The target was NifQ, a nitrogen fixation protein from Pseudomonadota, possibly represented here by a single domain.

Target sequence: MHSQQLLYRAGSPAAIATRAIAWVIGSEDYRPAMLRGIPADDFERLLERYFPGAAAVRASLAASGCAPLRDDEFQDVLDLLLEYRSDDGDETMWLASAVAAACLGNNHLWQDLGLANRQELSDLLQSHFASLYAKNTGNMKWKKFFYKQLCERAEVQACRAPSCAVCGDYKACFGPE

The site was a mostly helical surface, formed largely by the target's N-terminal portion together with a short stretch from further along the chain. The binder was a helical minibinder of 65 residues.

Starting sequence: MIPLTEAEKEFIKLVPPEDQELLIEAIQVKAQLIGAERREKNPIGFLFGAAALSNFLKPELEKEQ

In silico complex, binder last:
Amino acid sequence: MHSQQLLYRAGSPAAIATRAIAWVIGSEDYRPAMLRGIPADDFERLLERYFPGAAAVRASLAASGCAPLRDDEFQDVLDLLLEYRSDDGDETMWLASAVAAACLGNNHLWQDLGLANRQELSDLLQSHFASLYAKNTGNMKWKKFFYKQLCERAEVQACRAPSCAVCGDYKACFGPE
Amino acid sequence: MIPLTEAEKEFIKLVPPEDQELLIEAIQVKAQLIGAERREKNPIGFLFGAAALSNFLKPELEKEQ
């Protein structure tokens, strides 16, 4: 009955963020990493915000573990996103963790966030991580762009190492996608 | 209208009866947005995404009557 109206509104910036967070928290592959990236007390508030009035749905998301050995990459991306957050709101903080968790996936980032296309991901980043969004002047694929930022950051930190090779495999930052 | 899977039918029962029609519509909308094929790649994330979307949209529909 409401399908055309729902379709139109499902593409709004706030709906895009909602869809991305719920896709990742609902994923057995990414949920553990996402939960590690938010304060322990936030999980109940997150469930109440996105699944109000559905206690059985919230219960089916119970029992989450920590992400295993890939924590360094996850944490690095999370820290990057948090540094450039547009605000301190819960949604932006939770979204940072969801995006960082989805970066562990093997597909395009918008696919691993359950979004319709790259433009939805761009809209999401522009609204929630505006200053980081603005730095992608070359319109690089987003996951590669994040790793490029991290590589450049590592070069600055290691100020005695004169090349990009210090930050690891430079081709991984610009690899095909 | 895309047919509901058995898993989707069971998931819908977890939601209060008064909200089940909107959830079914949200499932249809998400399948249209991202393609039915991608529903198969992450069936659980798809369903939680549809549930969250339906809850997001419920107040918007009430505003518009």

All structures and outcomes described here were computed predictions, and none was tested experimentally. Each trial was built on the running best, initially the starting design, and compared with it.

Trial 1 made the replacement L57Q in binder helix 4 and ranked far worse. Glutamine lay against target L6 and R9, as leucine had, but binder helix 1 lost its contacts with target A56 and V57. A polar amide was probably a poor partner for the target's leucine and the aliphatic stem of its arginine.

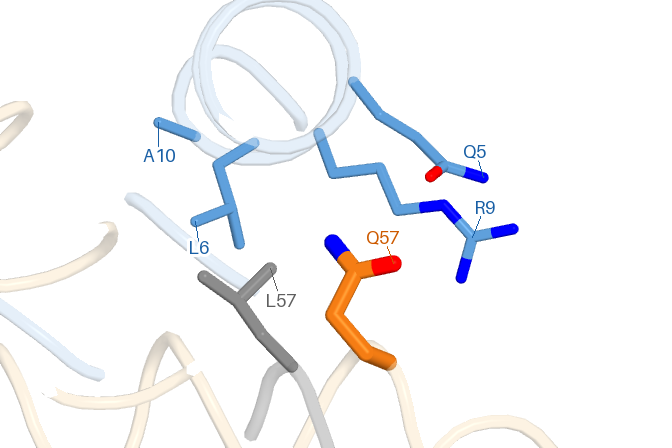
L57Q beside target L6, R9 and A10, with the old side chain gray, the new one orange and target residues blue. Only one of the repeated predictions is pictured each time, with dashes for its possible hydrogen bonds; the text counts only contacts that most of the models share.

Trial 2, E25Y in helix 2, ranked far worse. The glutamate had touched target M1, H2 and L6 and formed hydrogen bonds with H2, including its backbone. Tyrosine kept only the L6 contact, suggesting that a bulky ring could not substitute for a carboxylate at the target's N-terminus.

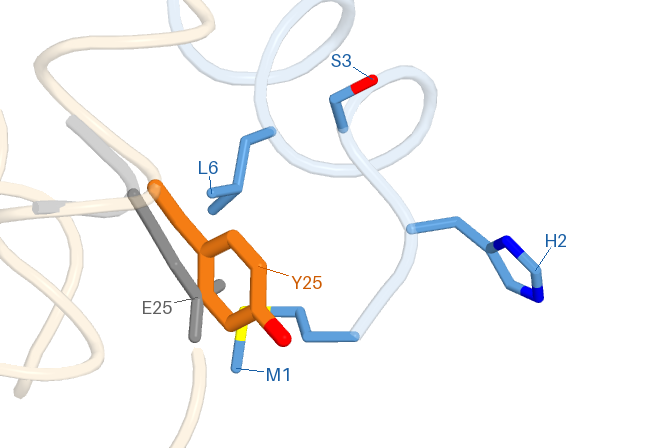
E25Y with target M1, H2, S3 and L6.

Trial 3 combined A26F in helix 2 with F56Y and L61D in helix 4, and the design ranked far worse. Binder F26 made fuller contact with target L6, but Y56 kept target A14 while losing A15, and D61 gave up the leucine's contacts with target H2 and L6. Added polarity on nonpolar surface may have hurt, though no single replacement could be blamed.

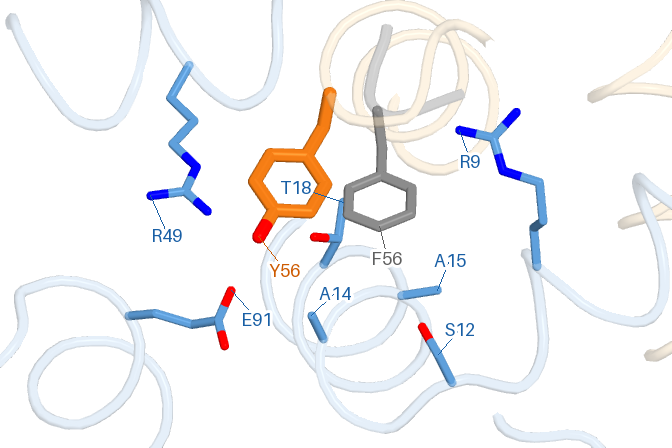
F56Y near target R9, S12, A14, A15 and T18.

In trial 4, F48Q in helix 4 ranked far worse. The phenylalanine had spanned target G26, F51, V57 and L61, whereas glutamine reached only F51. Binder helix 1 also lost its hold on target A56 and V57. This hydrophobic patch appeared to need a nonpolar side chain to cover it.

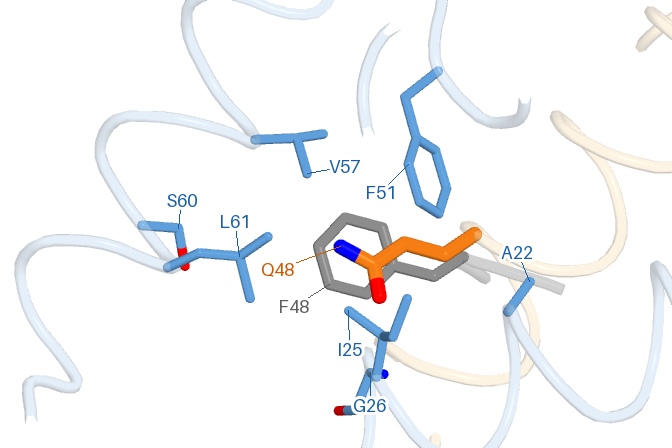
F48Q among target G26, F51, V57 and L61.

Trial 5 brought together A26K and I34R in helix 2 and L61F in helix 4; it ranked far worse. The binder could no longer be placed reliably, so there were no new contacts to interpret. Binder I34 had rested against target W23 and A116, and A26 and L61 had lain by target L6. Extra charge or bulk might have disturbed either area.

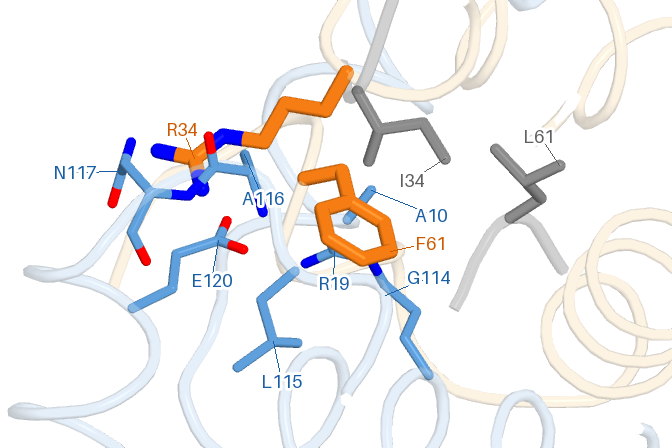
I34R and L61F laid onto the earlier design's pose, with target A10, R19, L115 and A116.

With F11I in helix 1, trial 6 ranked about the same, and the replacement was not kept. Isoleucine met target V57 just as phenylalanine had, which suggested that this contact did not depend on an aromatic ring.

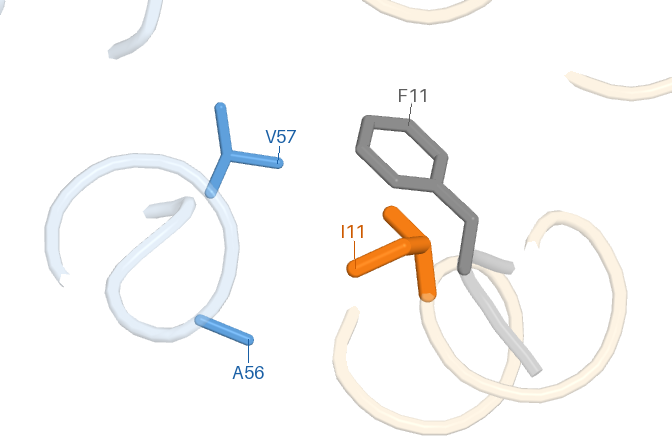
F11I next to target A56 and V57.

Trial 7 changed helix 4 with F48L, L53V and L61I, and ranked worse. Binder L48 retained target F51 and V57 and added A22, but lost target G26 and L61. Binder V53 touched target R19 as well as A10, while I61 kept target H2 and lost L6. All three stayed hydrophobic, so shape or reach was the likelier problem, although their effects could not be separated.

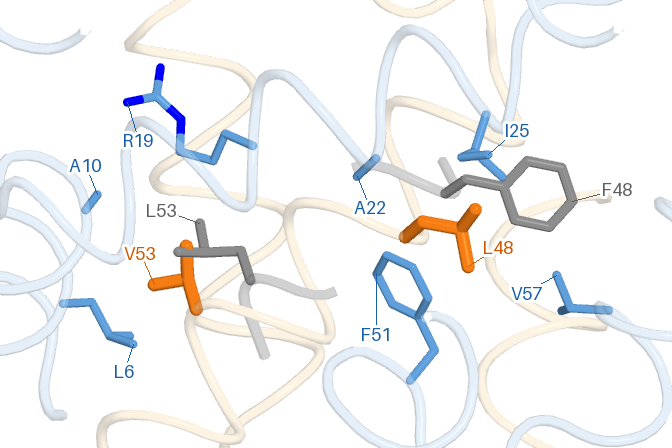
F48L and L53V with target A10, R19, A22, F51 and V57.

L53R, the helix 4 replacement in trial 8, ranked far worse. Leucine had sat against target A10. Arginine instead contacted target L6 and hydrogen-bonded to its backbone, but brought a positive charge close to target R19, and the binder shifted. Repulsion and added length plausibly outweighed both that bond and a new salt bridge from binder K41 to target D29.

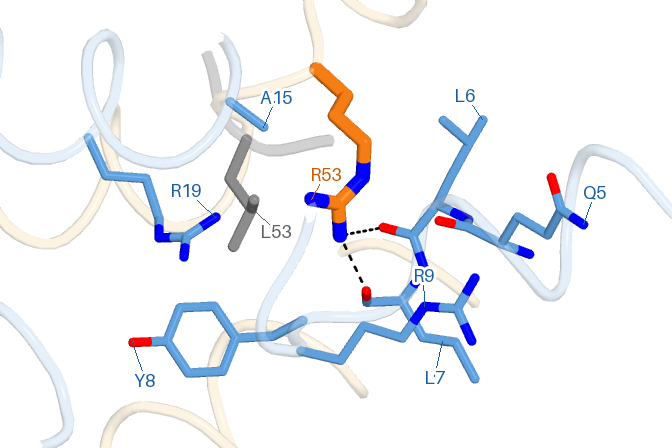
L53R near target L6, R9 and R19, with the old binder laid onto the new pose.

Trial 9 made the replacement L57F in helix 4 and ranked better, becoming the running best. Phenylalanine preserved the contacts with target L6 and R9 and extended to A10. Elsewhere, binder N42 and N55 gained hydrogen bonds to target S27 and the R49 backbone, respectively, while binder E60 lost its salt bridge with target R9. Taken with L57Q, this suggested that the position rewarded broader nonpolar coverage.

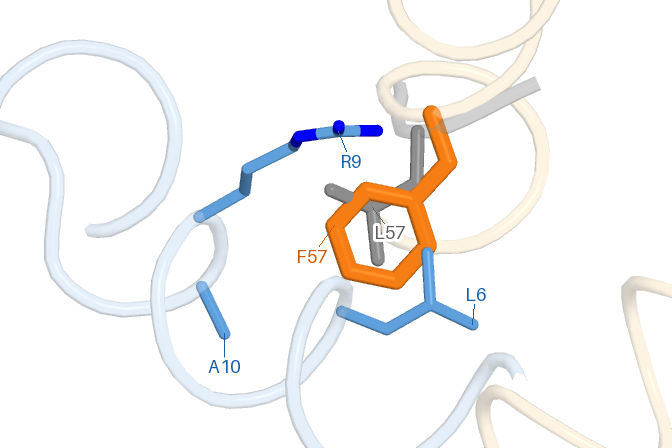
L57F beside target L6, R9 and A10.

Trial 10 added N42L, in the loop before helix 4, and A52V and E64Q, within that helix, to the L57F design. It ranked far worse, and its placement on the target was uncertain. Binder N42 had hydrogen-bonded to target S27, A52 had nestled against target Y50 and F51, and E64 had only grazed target Q5. Crowding by valine or loss of the hydrogen bond could have contributed, but neither was tested alone.

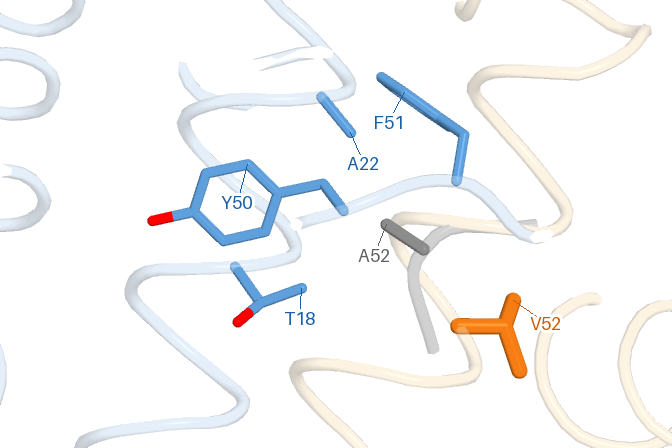
A52V laid onto the earlier design's pose, with target T18, A22, Y50 and F51.

In trial 11, G49M in helix 4 ranked far worse. Glycine had made only glancing contact with target A22; methionine pressed against target W23, and the binder moved. Binder L33 lost target R19 and A116, and N42 lost its bond to target S27. There was probably too little room for a long side chain.

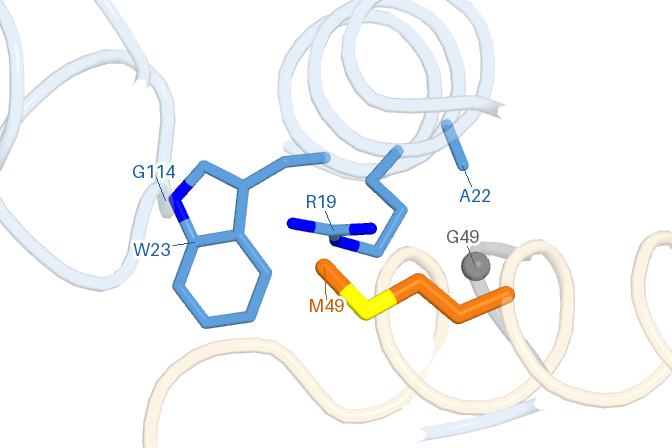
G49M among target R19, A22, W23 and G114.

Trial 12 joined I34L in helix 2 to I44Y and S54F in helix 4, a set that ranked far worse. Previously binder I34 had touched target W23, I44 had touched target G26, and S54 had had no consistent partner. The variant gave no dependable arrangement of the complex, so the contacts left the cause unexplained.

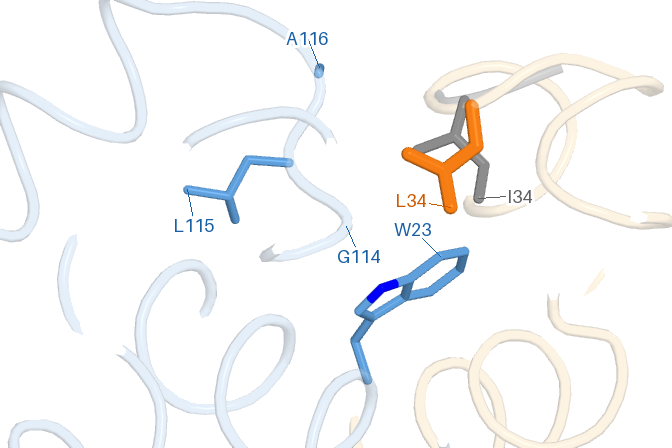
I34L with target W23, G114, L115 and A116.

For trial 13, N42E in the loop and F48I and E64N in helix 4 left the ranking essentially unchanged and were not carried forward. Binder E42 kept target W23 but lost S27, and N64 made no lasting contact. Binder I48 covered less than phenylalanine, yet still reached target G26, F51 and L61. In this combination, a smaller hydrophobic residue seemed sufficient at position 48, and the bond to target S27 dispensable.

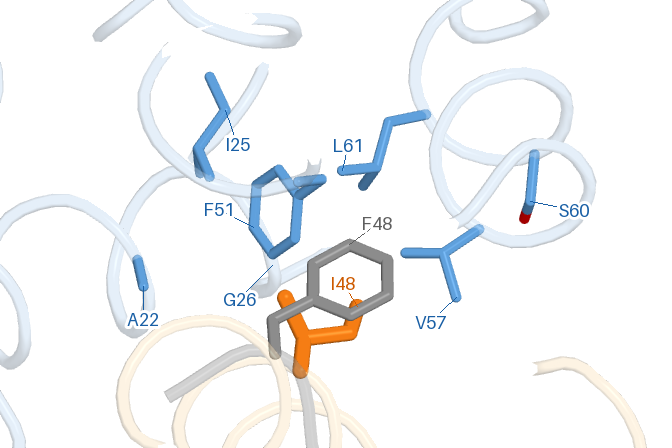
F48I among target G26, F51, V57 and L61.

Trial 14, K41H in helix 3, ranked worse. Lysine had merely brushed target N107, and histidine found no regular partner. So small a change in contacts did not explain the result.

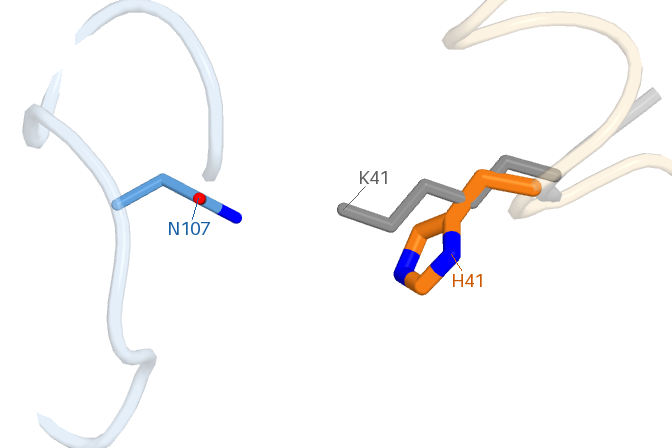
K41H with target N107.

Trial 15 placed I44Q, G45A and A51L in helix 4 and ranked better, so all three were kept. Binder position 44 exchanged target G26 for E28, a plausible neighbour for a polar amide. Binder A45 settled against target W23 and S27, and L51 against target F51 and V57, where their smaller predecessors had hardly reached the target. Binder N42 lost its bond to target S27, and F48 lost target A22 and I25. Filling spare room may have driven the gain, but no replacement was isolated.

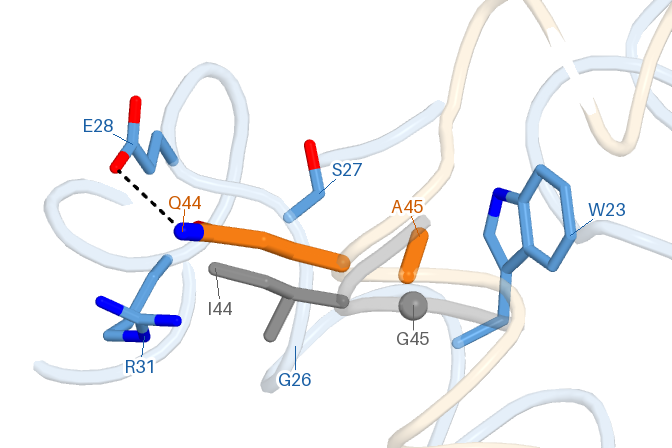
G45A and I44Q with target W23, G26, S27, E28 and R31.

The overall best design carried I44Q, G45A, A51L and L57F. It ranked far better than the starting design, and its interface was predicted with confidence.

Final sequence: MIPLTEAEKEFIKLVPPEDQELLIEAIQVKAQLIGAERREKNPQAFLFGALALSNFFKPELEKEQ

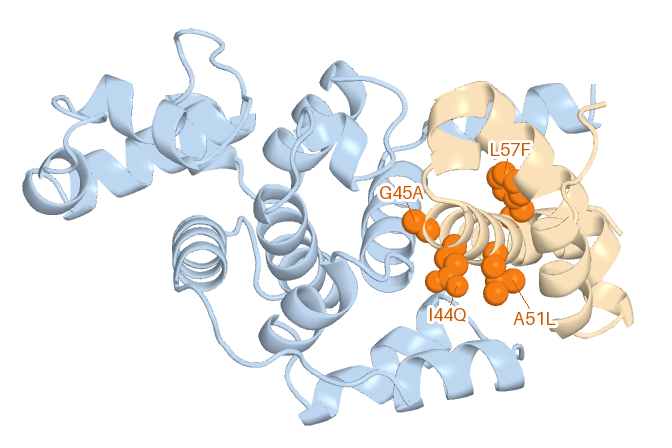
The whole final complex, with the target pale blue, the binder pale orange and side chains that differ from the start as orange spheres.

The predictions favored a mostly nonpolar face on binder helix 4, sized to the surface opposite. Binder position 57 did best with phenylalanine over target L6, R9 and A10, with leucine nearby at 53. The patch around target F51, V57 and L61 called for a hydrophobic residue at binder 48, usually phenylalanine, although isoleucine was tolerated in one combination. Phenylalanine or isoleucine served at binder 11. Near target A22 and W23, small residues appeared to fit, with glycine at binder 49 and alanine at 45, though A45 was supported only together with Q44 and L51. Glutamate was preferred to tyrosine at binder 25. Binder V29, L33, I34 and F56 supplied further nonpolar contact, while R38 and N55 hydrogen-bonded to the target backbone; none of these was varied alone.

The clearest things to avoid, by these predictions, were glutamine at binder 48 or 57, arginine at 53 close to target R19, a long side chain at 49 and, less severely, histidine at 41. Added bulk seemed to help where it extended the contact surface without displacing the binder.